# An antibody Fv against rubrerythrin

The starting design is an antibody Fv set against a largely helical surface of rubrerythrin from Nitrosopumilus sp. Nothing here has been measured: both the structures and the effects on binding come from computer prediction.

Target: MSESSPLNNNEYNILKALGIESEFLHDAIETYKRDAQNDNRNDLVQLWDKIKSDKQNHVSMLKDALKQMYKQA

Starting design: VH: QVQLQESGPGLVKPSQTLSLSCTVSGGSYSIHSSLDSWIRQYPGKGLEWIGYIFLLEITNYNPSLKSRITISQHTSENQFSLKLNSVTVADTAVYYCARLTLSDTNRGAFDIWGQGTMVTVSS VL: QSVLTQPPSASGSPGQSVTISCTGTSSDVGRSNSVSWYQHHPGKAPKLIISEVSKRPSGVPDRFSGSKSGNTASLTVSGLQAEDEAEYYCSSVGRNFHWVFGGGTKLTVL

A model of the two together, with the target as the first chain:
Amino acid sequence: MSESSPLNNNEYNILKALGIESEFLHDAIETYKRDAQNDNRNDLVQLWDKIKSDKQNHVSMLKDALKQMYKQA
Amino acid sequence: QVQLQESGPGLVKPSQTLSLSCTVSGGSYSIHSSLDSWIRQYPGKGLEWIGYIFLLEITNYNPSLKSRITISQHTSENQFSLKLNSVTVADTAVYYCARLTLSDTNRGAFDIWGQGTMVTVSS
Amino acid sequence: QSVLTQPPSASGSPGQSVTISCTGTSSDVGRSNSVSWYQHHPGKAPKLIISEVSKRPSGVPDRFSGSKSGNTASLTVSGLQAEDEAEYYCSSVGRNFHWVFGGGTKLTVL
């Protein structure tokens, strides 16, 4: 079998990671918080808030990396 | 089964702005794994990639067109759009919207296309 | 130079095989395995038939196959049928995640 992956996937990997992080932020985390609220689990609500903040930072880091890659063409 | 459909004027005068819309319908369309793309085709030449937009207003444009292009998402209306400024006869083409997928299935391919819309630039 | 080079036409008789070439550079076809092939019948939307050099999407007959060597990708259509008469386009990704396409090959089934 030839190579199992392309030689240079950096652009693809950053875009895919950005999509994965954003999907969790927009489609999942508010539902998880709501379920925790409905079960009176404030500890889990706080957990999801912390995770949300960390993933928002990851999104910012990925966007910045992508901007730098496109500018260095 | 996701479907894409282009809409917009078929005739545009030189120096004007070409504005096209692409409507997404018929199933789940993940903005998190899809690069909303525009591609055009003219007689005697092959296909030309115009650009794409991804979530968070991340855009990437063909360098030959970059100064004239704006691609925008209108997610609440299940649409994305192309504006091409200062058109000339050379911009006469069939314009396609297409999904460029980031998913592991068909990665890096335009796996869904619209039927295309003919745009003529003429006085 | 960002445009991939394909022969303008190809032909074969029913049941035969035809190979269409797609030549780029080390910055596109030679750089990555994101080479795709599209079948286009006039008046219809283009259809993806090969992705990632050699993978067939669901529903594409196994008589379509793809390969790549160096800066040249190839589409082989075996067991030619009348409905295979169409234009075929290759694509690849280049630097800065810019996509490039070939000029197209008109395949005629004789």
């Amino acid at each position: 079998m030839s190579e199992s992956s392309p030689l240079n996937n950096n652009e693809y990997n950053i875009l895919k990671a950005l999509g994965i992080e954003s999907e969790f932020l927009h489609d999942a985390i508010e539902t998880y918080k709501r379920d925790a609220q409905n079960d009176n689990r404030n500890d889990l609500v706080q957990l999801w808030d912390k995770i949300k903040s960390d993933k928002q930072n990851h999104v910012s880091m990925l966007k910045d990396a992508l901007k730098q890659m496109y500018k260095q063409a | 089964q996701v479907q894409l459909q282009e809409s917009g004027p078929g005739l545009v005068k030189p120096s004007q702005t070409l504005s096209l819309s692409c409507t997404v319908s018929g199933g789940s369309y993940s903005i998190h794994s899809s690069l909303d793309s525009w591609i055009r085709q003219y007689p005697g030449k092959g296909l030309e990639w115009i650009g794409y937009i991804f979530l968070l207003e991340i855009t990437n444009y063909n360098p030959s067109l970059k100064s004239r292009i704006t691609i925008s998402q209108h997610t609440s209306e299940n649409q994305f759009s192309l504006k091409l400024n200062s058109v000339t006869v050379a911009d006469t083409a069939v314009y396609y919207c297409a999904r460029l997928t980031l998913s592991d299935t068909n990665r890096g391919a335009f796996d869904i296309w619209g039927q295309g819309t003919m745009v003529t630039v003429s006085s | 130079q960002s445009v991939l080079t394909q022969p303008p036409s190809a032909s074969g008789s029913p049941g035969q095989s035809v190979t269409i070439s797609c030549t780029g550079t080390s910055s596109d076809v030679g750089r990555s395995n994101s080479v795709s092939w599209y079948q286009h019948h006039p008046g219809k939307a283009p259809k993806l038939i090969i992705s990632e050099v050699s993978k067939r999407p669901s529903g594409v007959p196994d008589r379509f196959s793809g390969s790549k060597s160096g800066n040249t990708a190839s589409l082989t259509v075996s067991g030619l049928q009348a409905e295979d008469e169409a234009e075929y386009y290759c694509s690849s990704v280049g630097r800065n995640f810019h996509w490039v396409f070939g000029g197209g090959t008109k395949l005629t089934v004789l």

Numbering runs sequentially along each chain. Antibody residues are marked HC (heavy chain) or LC (light chain), and unmarked residues belong to the target.

At the outset, HC H32 lies along G19, S22, E23 and H26. In CDR-H2, HC F54 meets L15, HC L55 meets L18 and S22, HC L56 and HC I58 reach K63 and L66 respectively, and HC Y52 hydrogen-bonds to Y70. In CDR-H3, HC L102 covers Y12, L15 and K16, HC D104 forms a salt bridge with K16, and HC R107 leans on Y12. LC F97 sits against E11, Y12 and L15, while LC N33 touches P6 and LC N96 touches A73.

1. For HC Y52R, predicted binding is steady. Arginine retains the tyrosine's hydrogen bond to Y70 and adds a salt bridge with E11, while the light chain's contacts shift near the target's N-terminus. The new charge pair may only just repay the cost of desolvating and ordering a flexible side chain. The starting design remains the current lead.

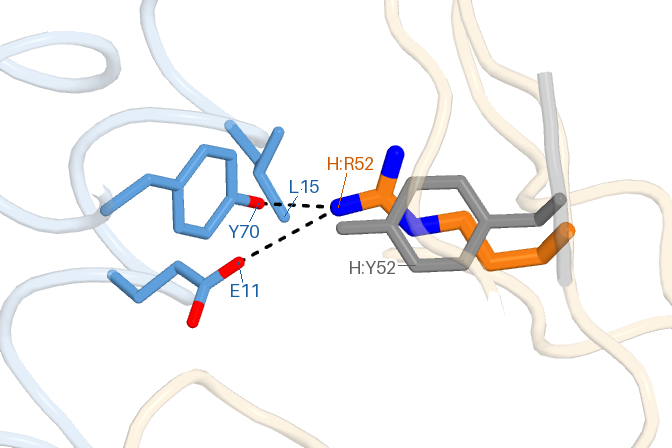
HC Y52R near E11, L15 and Y70, with the old side chain gray, the new one orange and target residues blue. In every panel, a dashed line is a polar contact in that particular model; the text goes by what most predictions agree on, which may be fewer bonds.

2. The next variant carries HC G108V/LC N96R, and modelled binding drops. HC G108 had grazed Y12, and LC N96 had rested on A73. Valine could crowd the loop or forbid a backbone conformation open to glycine, but the variant has no reliable pose in which to check. Neither substitution is kept.

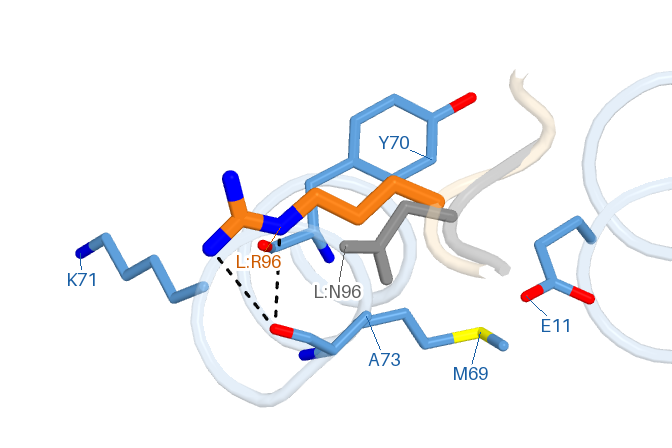
LC N96R near E11, M69, Y70, K71 and A73.

3. After HC T59N/LC N96K, predicted binding is on par with that of the current lead, which stays. HC position 59 has no lasting target contact with either residue. The lysine touches A73 as asparagine did, and LC F97 picks up Y70. A positive charge thus seems tolerable at LC position 96, hinting that charge alone does not explain the previous result.

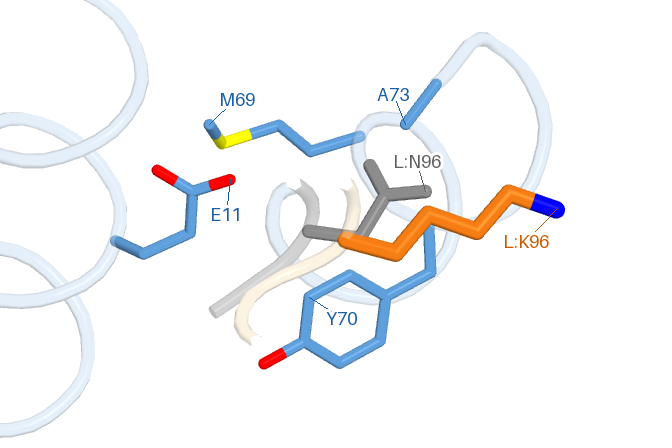
LC N96K near E11, M69, Y70 and A73.

4. With HC R107T/LC S32T, computed binding weakens, and the pair is discarded. HC R107 had lain against Y12, whereas LC S32 only brushed P6. Threonine lacks arginine's reach and the flat guanidinium group that suits an aromatic ring. That is a plausible cause, though the pose is uncertain and the substitutions are not separated.

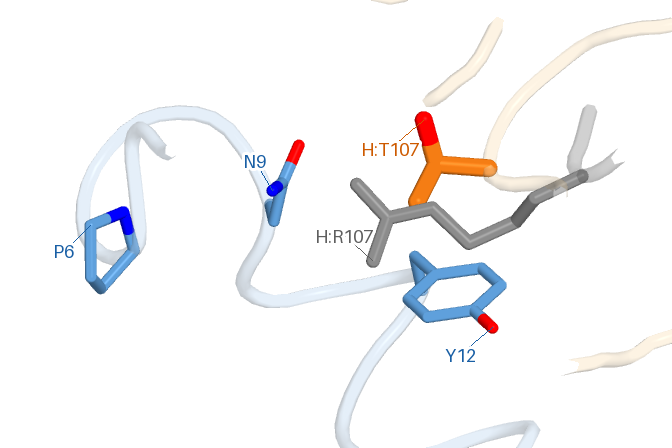
HC R107T near P6, N9 and Y12.

5. Placing HC L55G/HC R107D in the binding loops is predicted to disfavor binding. Glycine removes the side chain that covered L18 and S22, and aspartate puts a short, negative group where arginine met Y12. Either loss of packing could matter, and no dependable pose emerges to distinguish them. The current lead stands.

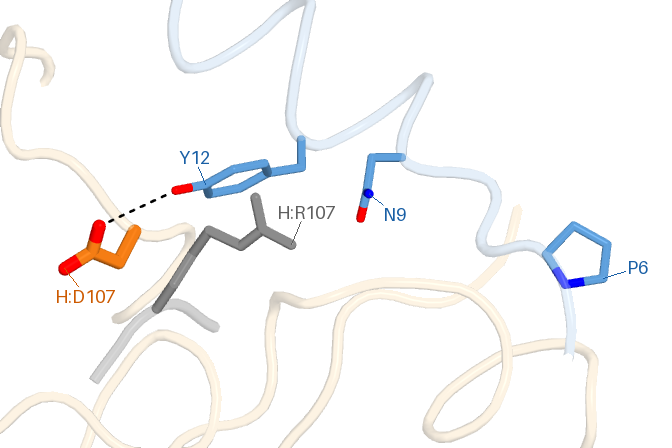
HC R107D near P6, N9 and Y12.

6. For HC L35A/LC F97G, predicted binding is far lower. HC L35 had been at the fringe of L15, while the LC F97 ring spanned E11, Y12 and L15. The variant cannot be placed with confidence, but stripping nonpolar bulk from both positions probably leaves this patch poorly covered. Both original residues stay.

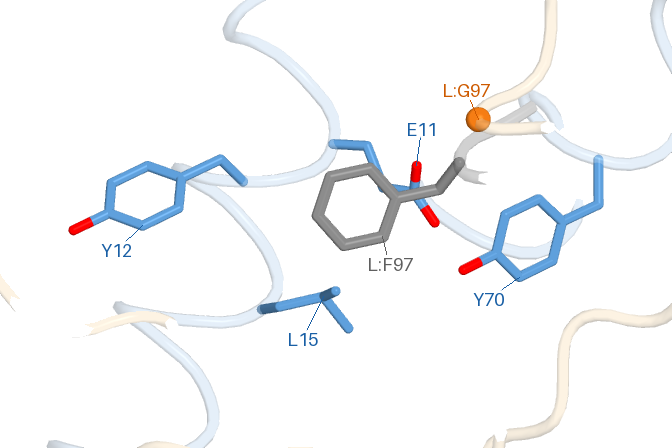
LC F97G near E11, Y12, L15 and Y70.

7. HC I58V/HC R107Q is tried next, and modelled binding falls. Valine shortens the side chain that reached L66, and glutamine replaces the arginine on Y12. The pose is unresolved, and the pair is set aside. Threonine, aspartate and glutamine at HC position 107 have all accompanied a decline, which suggests a need for arginine, although each came with another substitution.

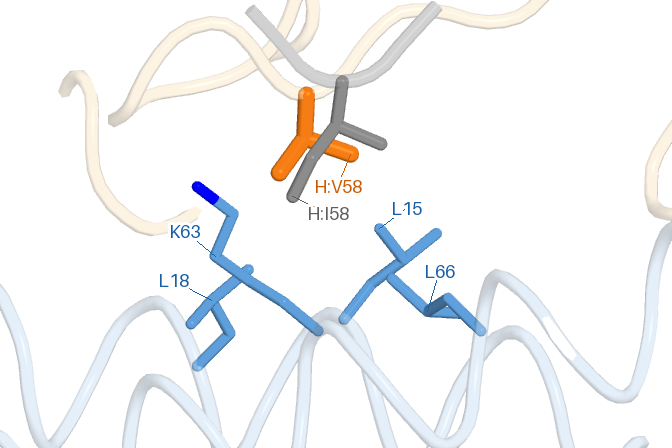
HC I58V near L15, L18, K63 and L66.

8. Predicted binding after HC L102N/HC S103M is far worse than that of the current lead. HC L102 had fitted among Y12, L15 and K16, with HC S103 only skimming Y12 and K16. A polar amide is a poor match for those largely nonpolar surfaces, and methionine may add crowding. These remain inferences without a trustworthy pose, and neither change survives.

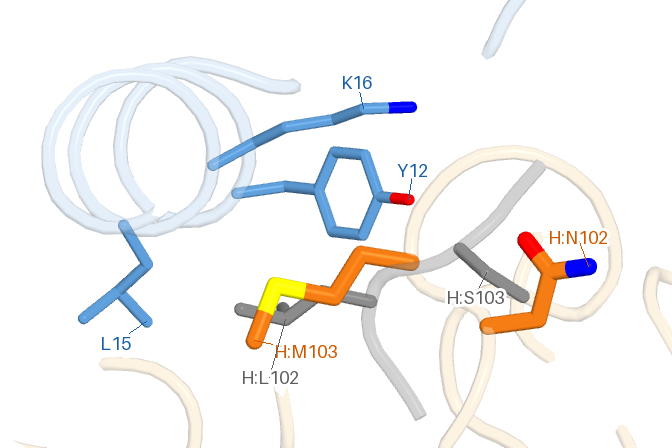
HC L102N/HC S103M near Y12, L15 and K16, with the variant laid onto the earlier design's pose.

9. With HC F54L/HC L102H, binding is expected to weaken. Leucine replaces the ring on L15, and histidine brings a more polar group to the Y12, L15 and K16 patch. The pose is again unclear, so neither can be singled out, but the result fits a preference for nonpolar packing at HC position 102. The pair is dropped.

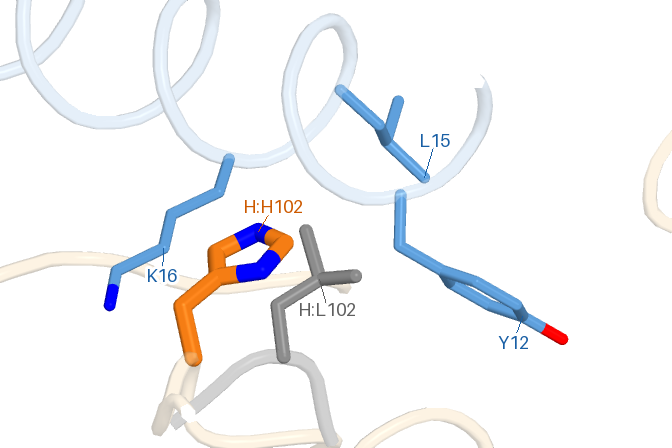
HC L102H near Y12, L15 and K16.

10. HC N60H, in CDR-H2, favors binding in the model. Asparagine had scarcely reached Y70, whereas histidine settles against it. Because the substitution stands alone, the gain belongs to it, probably because imidazole offers the tyrosine a broader, flat surface. This variant becomes the current lead.

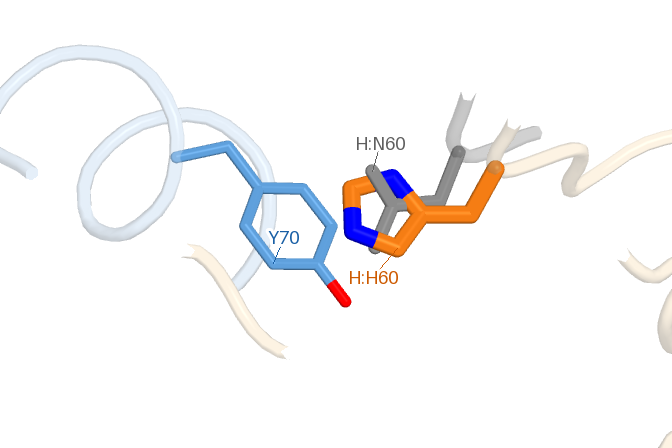
HC N60H near Y70.

11. For LC S34Y, computed binding is little changed. Serine's hydrogen bond to N8 gives way to one from tyrosine to N9, and the ring lies over N8, N9 and Y12. LC R31 also meets L7. The wider contact may merely compensate for the lost bond, and the substitution is not adopted.

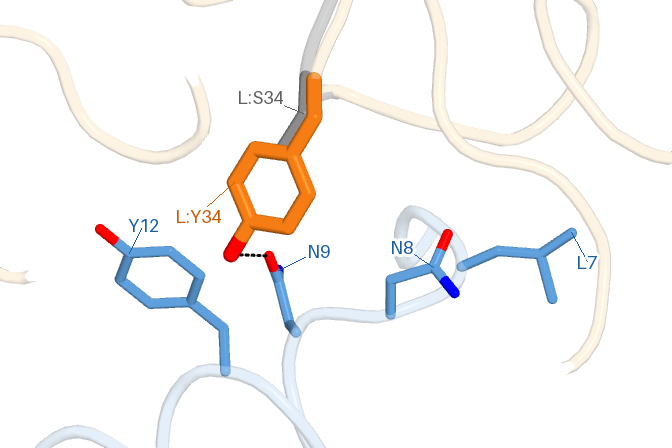
LC S34Y near L7, N8, N9 and Y12.

12. In the variant HC S33Y/HC L56Y/LC S34Y, modelled binding rises. Neither heavy-chain position holds a steady contact in the current lead. Now HC Y33 lies on I20 and E23 and hydrogen-bonds to E23, while HC Y56 spans L18, S22, V59 and K63 and hydrogen-bonds to S22. HC F54 gains L18, although HC H32 and HC L55 lose contacts with S22, and HC E57 loses a salt bridge with K63. LC Y34 behaves as it did alone, so the benefit probably comes from one or both heavy-chain tyrosines, which combine packing with a polar tip. All three are carried forward.

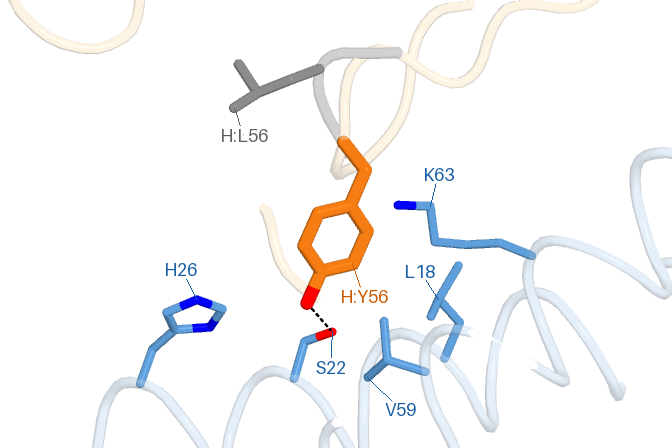
HC L56Y near L18, S22, H26, V59 and K63, with the earlier binder laid onto the variant's pose.

13. After HC I31P/LC W99R, predicted binding is better than that of the current lead, and both are adopted. Tryptophan had no steady partner, but arginine forms a salt bridge with E11, which also gains a hydrogen bond from HC Y52. HC H32 recovers its bond to S22, while CDR-H3 loses bonds to Y12 and N13. Like the isoleucine before it, proline makes no steady contact, though it may stiffen CDR-H1. The salt bridge is an attractive explanation, but it is not isolated, and a bridge to E11 from HC R52 brought no gain.

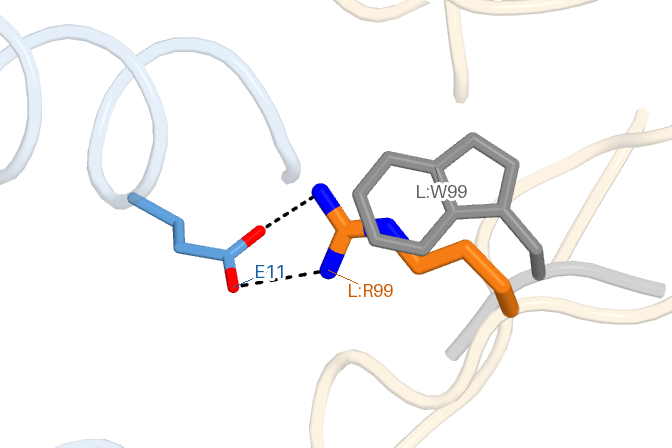
LC W99R near E11.

14. With HC Y33S/HC L55V/LC F97Y, computed binding holds steady. Serine gives up the tyrosine's contacts with K16, G19, I20 and E23. Valine rests on S22, which leucine had only skirted, and LC Y97 keeps the phenylalanine's contacts with E11, M69 and Y70 but loses A73. HC D104 trades its K16 salt bridge for a hydrogen bond to Y12, and HC Y56 loses its bond to S22. Either HC Y33 matters less than its contacts suggest, or other changes offset its removal. The current lead is retained.

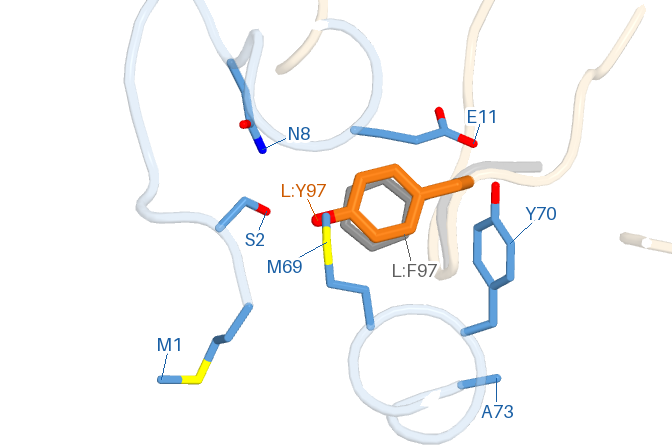
LC F97Y near N8, E11, M69, Y70 and A73.

15. HC F54S, within CDR-H2, disfavors predicted binding and is not kept. Phenylalanine had covered L15 and L18, while serine hardly reaches L15 and L66. HC L35 and HC I58 gain contacts, but HC L102 loses K16. This single substitution suggests that the target's leucines need a large nonpolar partner, consistent with the earlier decline when HC F54L was present.

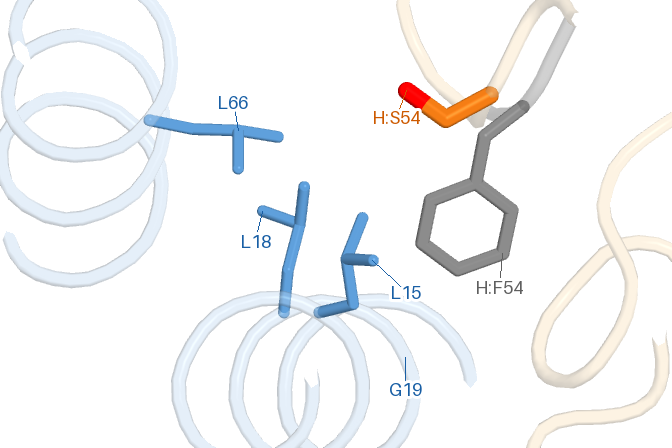
HC F54S near L15, L18, G19 and L66.

16. For HC H32Y/LC Y34S, predicted binding is higher, and both are kept. Tyrosine preserves the histidine's packing along G19, S22, E23 and H26 and reaches on to D27, hydrogen-bonding there instead of to S22. HC Y56 gains a bond to H26, while HC L102 loses backbone bonds to Y12 and K16. The restored LC S34 gives up the ring's contacts and bonds to N8 again. Since the opposite exchange was neutral alone, HC H32Y is the likelier source of the gain.

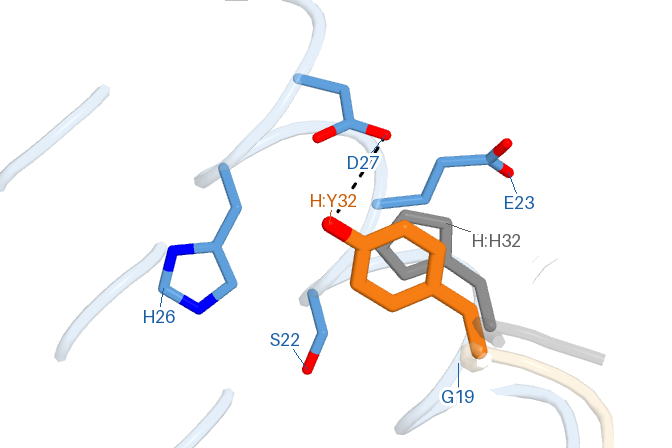
HC H32Y near G19, S22, E23, H26 and D27.

This last variant is the best overall, with a confidently modelled interface and far better predicted binding than the start. It carries HC I31P/H32Y/S33Y/L56Y/N60H and LC W99R.

Final design: VH: QVQLQESGPGLVKPSQTLSLSCTVSGGSYSPYYSLDSWIRQYPGKGLEWIGYIFLYEITHYNPSLKSRITISQHTSENQFSLKLNSVTVADTAVYYCARLTLSDTNRGAFDIWGQGTMVTVSS VL: QSVLTQPPSASGSPGQSVTISCTGTSSDVGRSNSVSWYQHHPGKAPKLIISEVSKRPSGVPDRFSGSKSGNTASLTVSGLQAEDEAEYYCSSVGRNFHRVFGGGTKLTVL

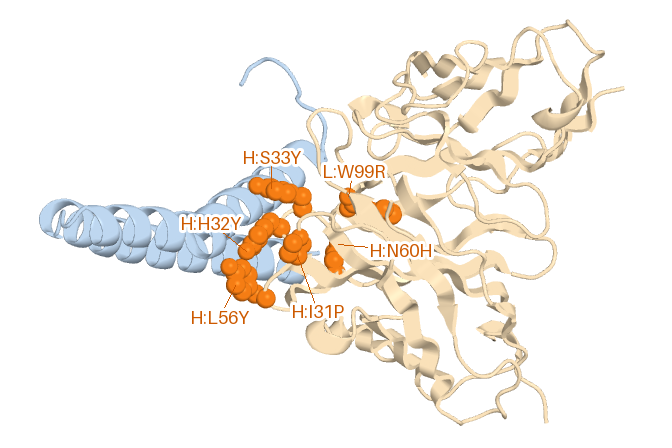
The final complex, with the target pale blue, the binder pale orange and side chains that differ from the start shown as orange spheres.

The predictions favor a nonpolar core over Y12, L15 and L18, built from HC F54 and HC L102, with HC I58 on L66 and an aromatic ring at LC position 97 beside E11, M69 and Y70. Around it they favor rings that extend the contact: histidine at HC position 60 against Y70, and tyrosines at HC positions 32 and 56, whose hydroxyls can reach D27, S22 and H26. The case for HC Y33 is weaker. Charged residues complete the rim, with LC R99 at E11, HC D104 at K16 and HC R107 against Y12.

The changes to avoid are small or polar residues in the core and, on less direct evidence, replacement of HC R107. Extra contacts alone, as with HC Y52R and LC S34Y, need not improve predicted binding.